# Tuning a helical minibinder against orotate phosphoribosyltransferase

A leucine on one strand of the target is the landmark of this site, with the starting binder's hydrophobic side chains gathered around it. The target is orotate phosphoribosyltransferase from Bacillota, possibly just one domain of it, and the binder is a 65-residue, three-helix protein.

Target sequence: MEERLQTIQSVKNKKVQIGIIPGHYATNHSHVNYYVDMTSIKTSLKMAKEAAHELGSTYANTNIETIICLEGTEILGGFLADYLSQAGINKGEDINLITPELNAVNQMIFRDNTQKKIWGKQVLLLISSASTGKSIRRAVDCLQYYSGKLTAVGAIFSAIDKFDDIPVHALFTAEDLPHYENYLANDCPMCKNGQKVDALINSFGYSKL

Starting binder: GERERDRMADELFNLVLDYLPQFQVAKRAGDTERFEELYAMLMRDARPYQEAHPADIAAYLRFIR

This is the structural model for those sequences.
């Protein structure tokens, strides 16, 4: 599995990289033919800074008052908020960063002390990855419950380019992969061909079978 | 309903995903006793999902063995 690791660079900034591993992988929603390793963007100070500058260039004209960081994107989000506060429409603004608690069913919980940073605010949702938008929908439903206003969705990797009428801006998309394929678990050609599942995956990593 | 079954499938997936690193350590160490203990624990913890997702549980257990 790991011997098949390939590195791809962002077209916009060669210092921003992800790993990809071709194979047969299961998520909780689908089977995919690539594992996308986003670990370096989440954990390397230098790469997170470069990635934030690339992603932030997209939001020069978008009002963002709060960034919600999901799926281990706190370092990326910190540099993103810093970048946005230095230029464009958000120049000079103190952009709040929130890493919400998640309850047992993966819903965001905002305690009384943090609700002020959500209620009535223009919110960028920052996630690690999106394939079908189910995790985005869950997050947006929770955000609306707390009266937050979704203005932007940013991701490290996304297989979709919009959620409802809001663009999903990602550092990497399915077009950056050679032949990205995403199947329902009960309708997967790799399963039908008898190809063994290499690992179960989520946005944080993989566990081999 | 269908939404509850989907939620249960997600929970089962995450349960198995959390057990897999422990199985890998036991396999790498050749610790058969620990492996069987983990297997029994997983079977017990998966019981709430048995009625809704019996085929998924069977598939996961086959892959682990």
């Amino acid at each position: 599995m790991e011997e098949r690791l390939q590195t791809i660079q962002s077209v916009k900034n060669k210092k921003v990289q992800i790993g990809i591993i071709p194979g047969h992988y299961a998520t909780n929603h689908s089977h995919v033919n690539y594992y996308v390793d986003m670990t370096s963007i989440k954990t390397s100070l230098k790469m997170a800074k470069e990635a934030a500058h690339e992603l932030g260039s997209t939001y020069a004209n978008t009002n963002i008052e709060t960034i919600i960081c999901l799926e281990g994107t706190e370092i990326l989000g910190g540099f993103l908020a810093d970048y946005l506060s230095q230029a464009g429409i958000n120049k000079g603004e103190d952009i709040n960063l929130i890493t919400p608690e998640l309850n047992a069913v993966n819903q965001m919980i905002f305690r009384d002390n943090t609700q002020k940073k959500i209620w009535g605010k223009q919110v960028l949702l920052l996630i690690s990855s999106a394939s079908t938008g189910k995790s985005i929908r869950r997050a947006v439903d929770c955000l609306q419950y707390y009266s937050g206003k979704l203005t932007a969705v940013g991701a490290i990797f996304s297989a979709i380019d919009k959620f409802d009428d809001i663009p999903v801006h990602a550092l990497f998309t399915a077009e950056d992969l050679p032949h990205y394929e995403n199947y329902l678990a009960n309708d997967c050609p790799m399963c039908k061909n008898g190809q063994k599942v290499d690992a179960l995956i989520n946005s944080f990593g993989y566990s081999k079978l | 309903g269908e939404r509850e079954r989907d939620r249960m499938a997600d929970e089962l997936f995450n349960l198995v995903l959390d057990y897999l690193p422990q199985f890998q350590v036991a396999k790498r160490a050749g610790d058969t006793e620990r492996f069987e203990e983990l297997y029994a624990m997983l079977m017990r913890d998966a019981r709430p999902y048995q009625e809704a997702h019996p085929a998924d549980i069977a598939a996961y257990l086959r892959f682990i063995r």

Every structure and binding effect described here comes from computation, not experiment.

That leucine is the target's Leu200, met by binder Phe13, Val16, Leu17 and Leu20 from helix 1 and Tyr60 from helix 3. Each mutant is built on and compared with the incumbent, the best design so far. All swaps are in the binder.

## Asn14Asp

Asn14, in helix 1, only grazes the target's Asn106. The mutant ranks about the same and is not kept. Its placement on the target is uncertain, so we cannot say what the added charge does.

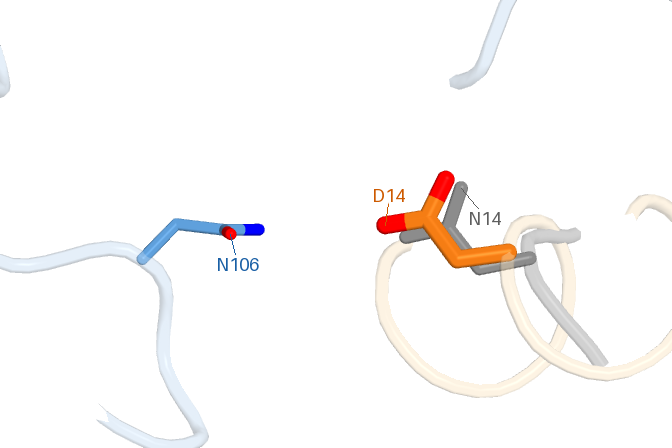
Asn14Asp near target Asn106, with the old side chain in gray, the new one in orange and the target's residues in blue. These views use one predicted model apiece and draw its polar contacts as dashes; the text goes by what most predictions agree on, which may be fewer bonds.

## Phe13Leu + Leu20Phe + Phe63Ile

Phe13 lies against the target's Ala26, Thr27, Asn28 and Leu200. Leu20 meets target Leu200, Ser207 and Leu209, and Phe63, in helix 3, also touches Leu209.

The mutant ranks worse and has no reliable docking position. All three side chains remain hydrophobic, which suggests that shape matters too, though no single swap can be blamed.

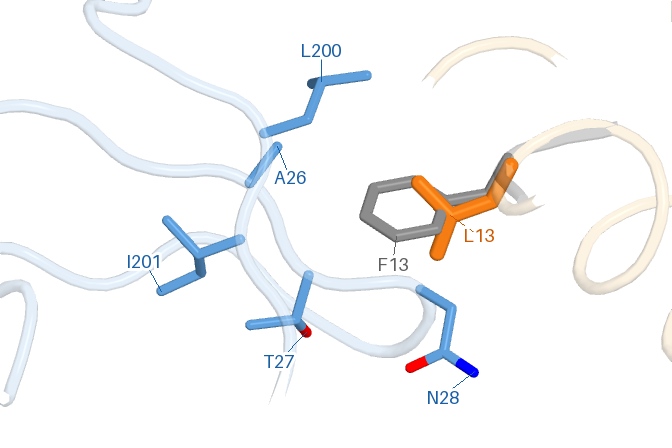
Phe13Leu, with the mutant overlaid on the earlier design's pose, near target Ala26, Thr27, Asn28, Leu200 and Ile201.

## Arg7Ala + Asp10Gly + Val16Tyr

Along helix 1, Arg7 brushes target Val105, Asp10 rests against Asn28, and Val16 touches Leu200. These swaps are predicted to destabilize the complex, and the binder's position becomes uncertain. Glycine may loosen the helix, or tyrosine may crowd the space valine occupied.

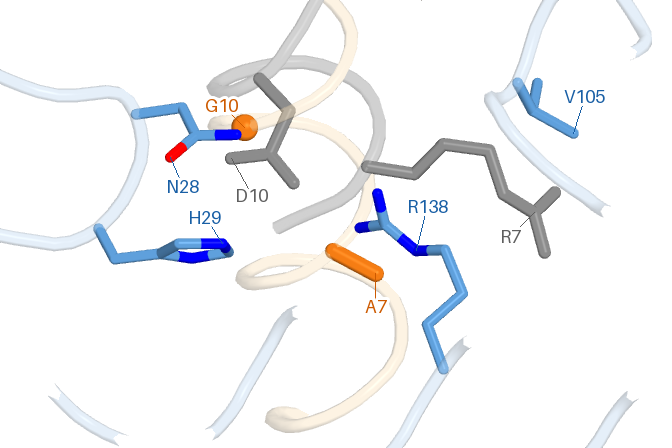
Asp10Gly and Arg7Ala with target Asn28, His29, Val105 and Arg138.

## Val16Trp + Leu20Pro + Lys27Glu

Val16 and Leu20 both meet the target's Leu200, while Lys27 has no consistent partner in the incumbent. The combination is predicted to be damaging, with no dependable pose. Proline is a natural suspect because it breaks helical hydrogen bonding, but tryptophan's bulk or the charge reversal could contribute.

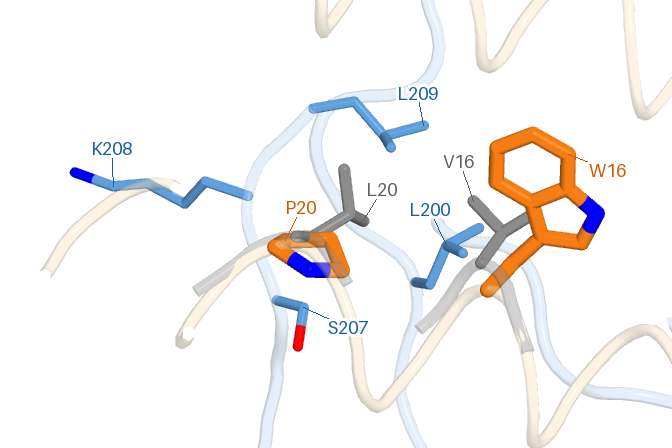
Leu20Pro and Val16Trp with target Leu200, Ser207, Lys208 and Leu209.

## Met43Glu + Arg44Ala + Ala52Val

None of these helix 2 residues stays in touch with the target. The swaps are predicted to be tolerated, leaving the incumbent in place. The replacements make no lasting contact either, and although binder Phe63 now reaches target Val197, the ranking is about the same.

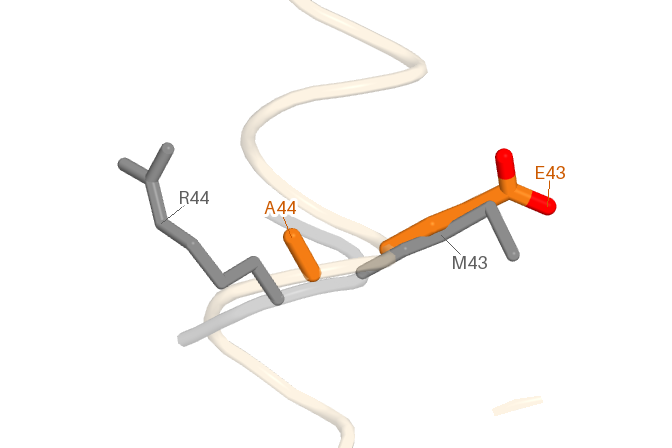
Close-up of Met43Glu and Arg44Ala, with no target residue near enough to draw.

## Phe23Leu + Val25Ala + Arg62Asp

Phe23 and Val25 in helix 1 and Arg62 in helix 3 all lack regular target contacts. The modelled interface improves, and this mutant becomes the incumbent.

The new side chains have no firm partners either, but binder Asp6 gains a salt bridge to target Lys134. The effect looks indirect. Alanine favors helices more than valine does, and trading arginine for aspartate may suit a site rich in basic residues.

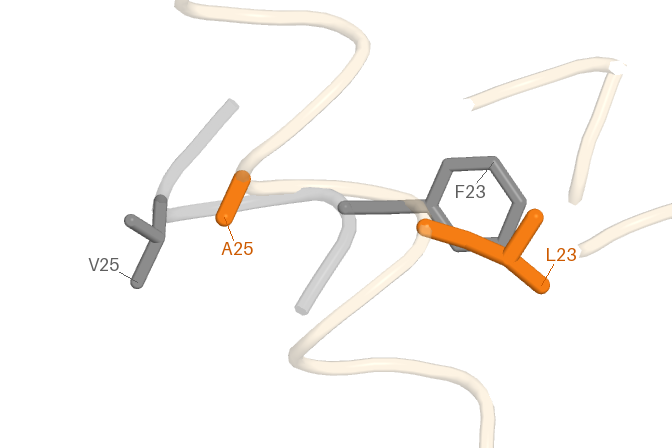
Close-up of Phe23Leu and Val25Ala, with no target residue in drawing range.

## Leu23Phe + Gln24Arg + Tyr39Arg

Gln24 skims the target's Lys208 and Leu209, whereas Leu23 and helix 2's Tyr39 have no stable contact. The ranking is essentially unchanged, so the incumbent stays. Arg24 now leans on Lys208, putting two positive charges close together. The extra packing and the repulsion may cancel.

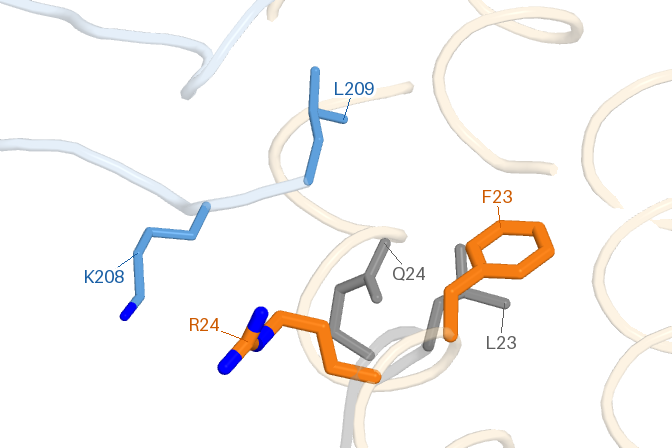
Gln24Arg and Leu23Phe with target Lys208 and Leu209.

## Asp18Glu

Asp18 sits in helix 1 without a consistent target partner. This swap is predicted to stabilize the complex and is carried forward. Glu18 has no partner either, so contacts do not explain the gain. Glutamate keeps the charge and is the better helix former, so it may steady the main binding helix.

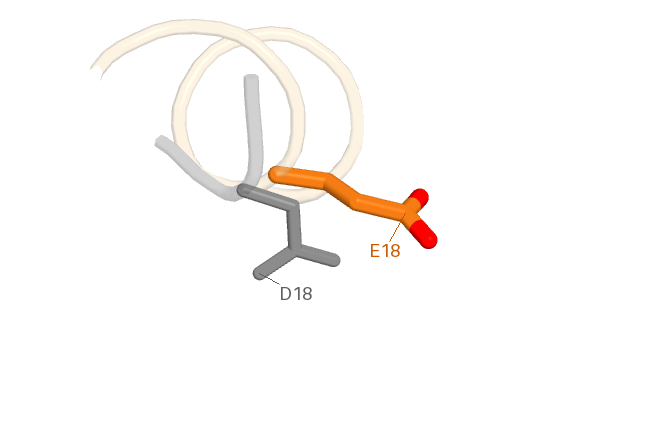
Close-up of Asp18Glu, with no target residue close enough to show.

## Met43Glu

Met43, still without a lasting target contact, is now swapped alone. The mutant ranks higher and takes over as incumbent.

Glu43 does not engage the target directly, so a longer-range benefit from negative charge is one possibility. The same swap was part of a neutral trio earlier, where its companions or the different background may have hidden its effect.

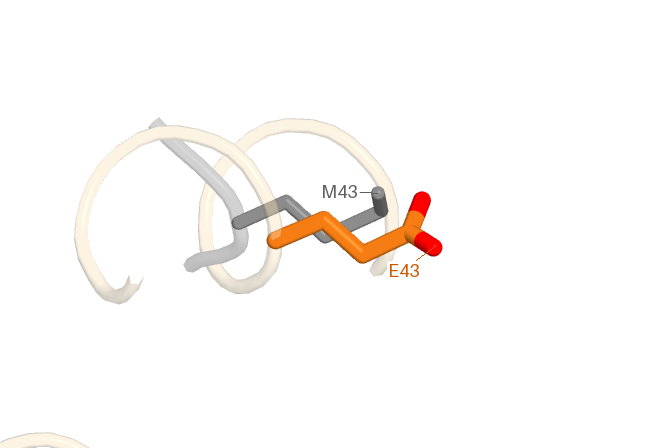
Close-up of Met43Glu, with no target residue nearby to draw.

## Ala40Glu + Gln50Glu + Ala52Glu

These three helix 2 positions have no persistent contact with the target. Together the swaps are predicted to be advantageous, and all three enter the incumbent.

The new glutamates do not hold the target themselves, but helix 1 gains polar contacts at both ends. Binder Glu2 forms a salt bridge with target Lys134, while Gln24 and Lys27 hydrogen-bond to the backbone of Lys208 and Leu209, respectively. Meanwhile binder Phe13 loses target Ala26 and Ile201, and Leu20 loses Ser207. The added charge may favor a subtly different seating.

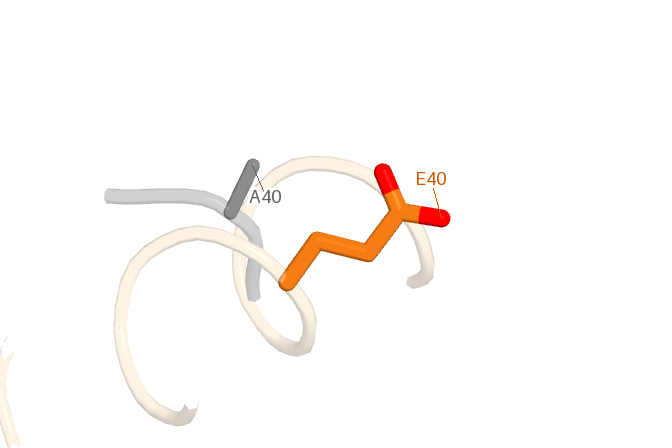
Close-up of Ala40Glu, with no target residue within drawing distance.

## Asp6Gly + Asn14Gln + Ala55Arg

In the incumbent, Asp6 touches target His29 and forms a salt bridge with Lys134. Asn14 hydrogen-bonds to the backbone of target Ala104, and Ala55, in helix 3, nestles against the Ala185 and Asn186 loop.

The modelled interface deteriorates sharply. Gly6 and Arg55 hold nothing, and Gln14 merely grazes target Asn106. The recently gained bonds from binder Glu2, Gln24 and Lys27 also vanish, while Leu20 meets target Ser207 and Leu209 again. The binder seems to slip toward its earlier seating.

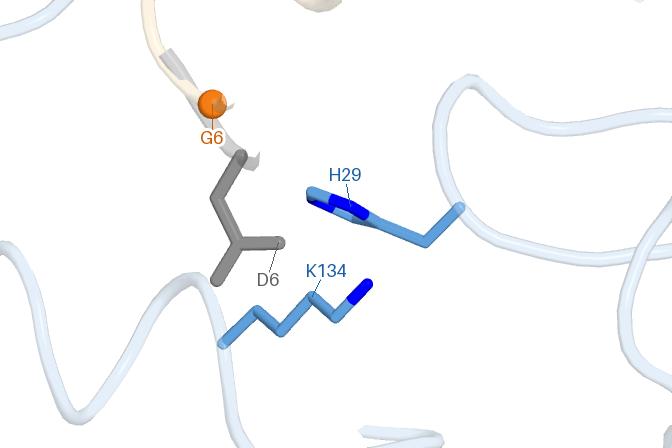
Asp6Gly with target His29 and Lys134.

## Glu2Trp + Leu23Phe + Phe63Gln

Glu2 pairs with the target's Lys134, and Leu23 just reaches Leu209. Phe63 now sits among target Val197, Ala199, Leu200, Lys208 and Leu209.

This mutant ranks far lower. Trp2 and Phe23 find no lasting partner. Gln63 hydrogen-bonds to the Val197 backbone and still touches Val197 and Leu209, but gives up the rest of the patch. Binder Arg3 also loses its salt bridge to target Asp141. A new hydrogen bond probably cannot repay the loss of both aromatic packing and charge pairs.

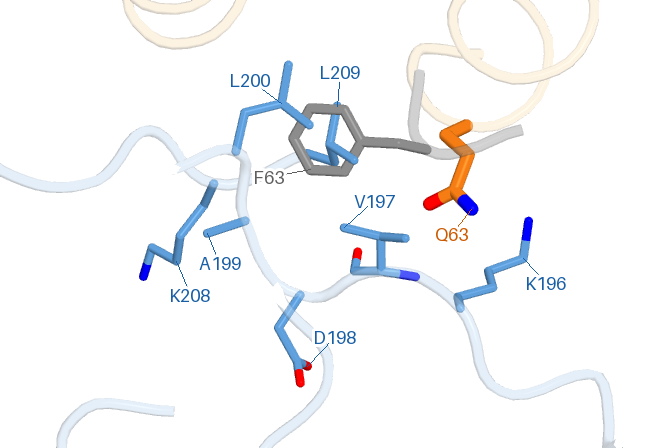
Phe63Gln with target residues Lys196 through Leu200, Lys208 and Leu209.

## Phe13Lys

Phe13 bridges the target's Thr27 and Asn28 loop and Leu200. This one swap is predicted to destabilize the complex severely, and the binder can no longer be placed reliably. Lysine likely fails to fill the space of the flat ring, and burying its charge beside a leucine would be costly.

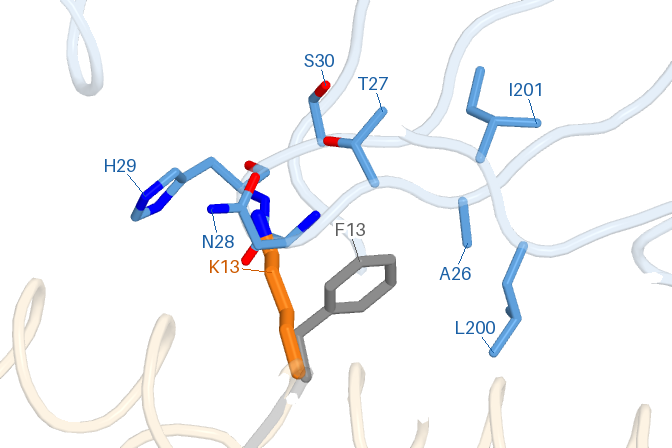
Phe13Lys, with the mutant overlaid on the earlier design's pose, near target Ala26 through Ser30, Leu200 and Ile201.

## Glu2Arg + Asp10Tyr + Phe63Leu

Glu2 has its salt bridge to target Lys134, and Phe63 fills the patch between Val197 and Leu209. Asp10 hydrogen-bonds to target Asn28 and His29 and pairs with Arg138.

The mutant ranks much worse, with no trustworthy pose. Two acids facing basic residues are gone, one replaced by a potentially repulsive arginine, and leucine offers less surface than phenylalanine. Any of these could account for the drop.

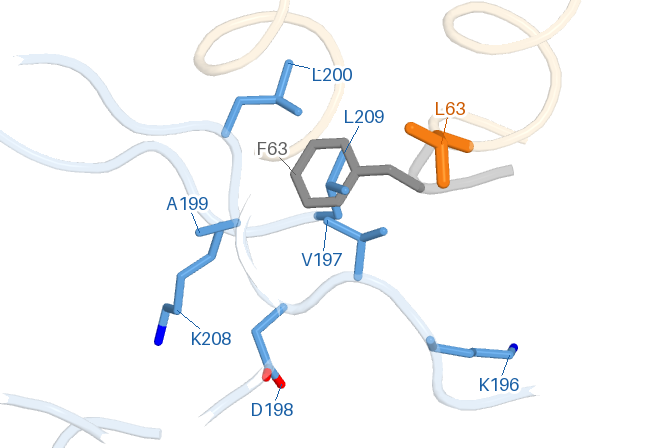
Phe63Leu with target residues Lys196 through Leu200, Lys208 and Leu209.

## Arg3Lys + Asp10Phe + Phe13Tyr

Arg3 forms a salt bridge with target Asp141, despite lying near the like-charged Arg137. Asp10 ties together target Asn28, His29 and Arg138, and Phe13 sits against Thr27, Asn28 and Leu200.

The set is predicted to be highly damaging, and the docking is uncertain. Phenylalanine cannot reproduce Asp10's polar bonds, which may be the main cost, but the two conservative-looking swaps are not cleared.

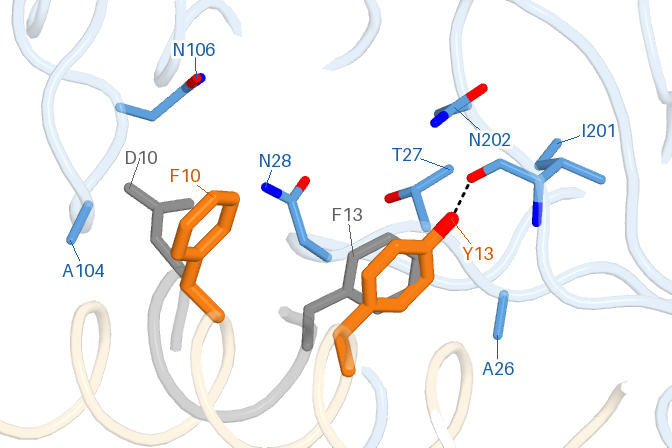
Phe13Tyr and Asp10Phe with target Ala26, Thr27, Asn28, Ala104, Asn106, Ile201 and Asn202.

## Ala55Leu

Ala55 presents just a methyl group to the target's Ala185 and Asn186. With leucine there, the modelled interface deteriorates greatly.

Leu55 makes no sustained contact, and distant binder residues Glu2, Gln24 and Lys27 lose their polar bonds, as in the mutant containing Arg55. Binder Phe13 and Leu20 recover older contacts. Alanine apparently allows a close approach to this loop, on which the seating of the whole binder depends.

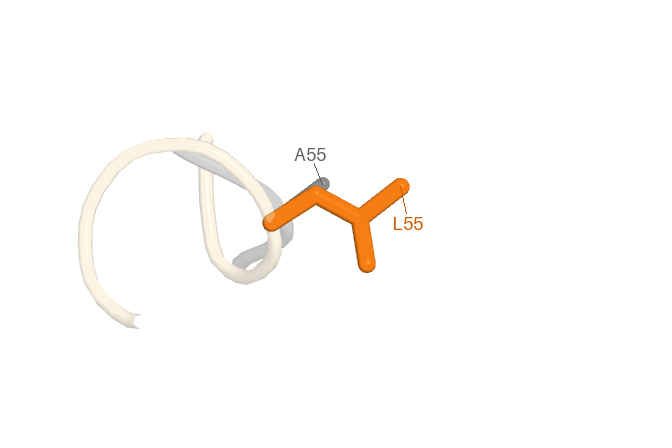
Ala55Leu, with the old binder overlaid on the new pose and no target residue close enough to draw.

## Leu23Gln + Ala55Ser + Asp62Tyr

Leu23 and Asp62 lightly touch target Leu209 and Lys196, respectively, while Ala55 rests against the Ala185 and Asn186 loop.

The result ranks far lower. None of the replacements keeps a target contact, and binder Glu2 and Lys27 again lose their partners. Serine is small, so position 55 may need to be nonpolar as well as compact, although the other swaps could be responsible.

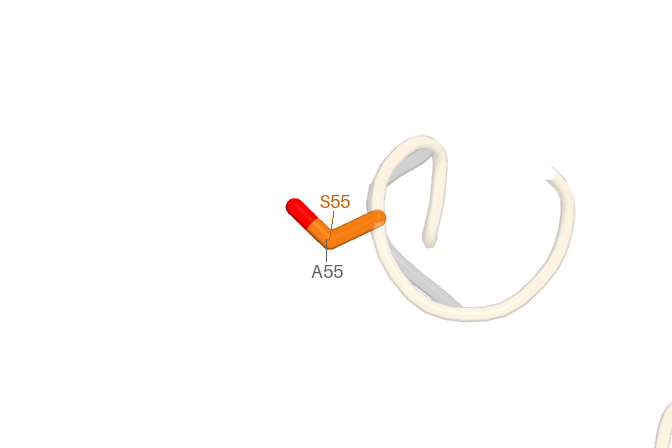
Ala55Ser, with the old binder overlaid on the new pose and no target residue in drawing range.

## Lys27Ser

Lys27, late in helix 1, lies against the target's Leu209 and hydrogen-bonds to its backbone. Serine is predicted to destabilize the complex strongly. It no longer holds the target, probably because it is too short to supply either interaction. A position that was idle at the start has come to matter in the new seating.

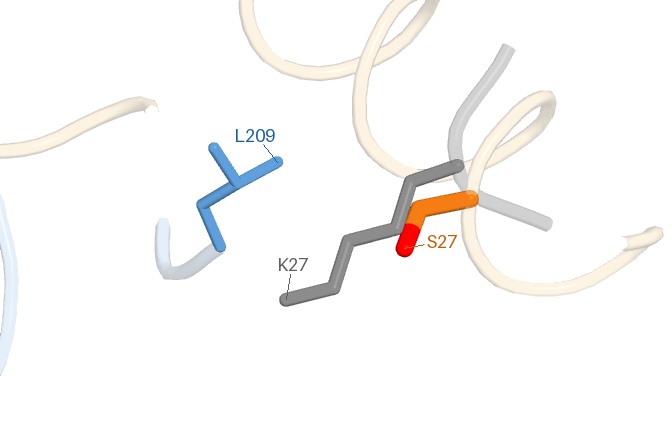
Lys27Ser with target Leu209.

## The resulting design

The overall best carries Asp18Glu + Phe23Leu + Val25Ala + Ala40Glu + Met43Glu + Gln50Glu + Ala52Glu + Arg62Asp. It ranks far better than the start, and its interface is predicted with confidence.

Final binder: GERERDRMADELFNLVLEYLPQLQAAKRAGDTERFEELYEMLERDARPYEEEHPADIAAYLDFIR

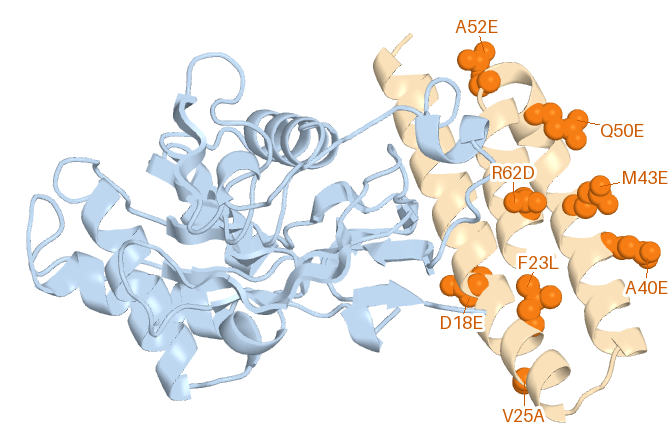
The whole final complex, with the target in pale blue, the binder in pale orange and side chains that differ from the start as orange spheres.

## What this target wants

The predictions favor a hydrophobic center. Binder Phe13, Leu17, Leu20, Tyr60 and Phe63 surround target Leu200, while Phe35, Phe63 and Ile64 cover Leu209. Keep phenylalanine at 13, where lysine alone is very damaging in the model, and probably at 63, where every replacement came in a lower-ranking combination.

Around that center, they favor matched polar groups. Acids at binder positions 2, 6 and 10 face target Lys134 and Arg138, and Arg3 pairs with Asp141. Binder Asn14, Gln24, Lys27 and Tyr60 hydrogen-bond to the target backbone. Single swaps support a long side chain like lysine at 27 and a compact alanine at 55.

Elsewhere they favor helix-friendly, mostly acidic residues, since every retained swap was made at a position without a firm target contact. Avoid glycine or proline in the binding stretch of helix 1, aromatics in place of its interface acids, charge at 13 and bulk at 55.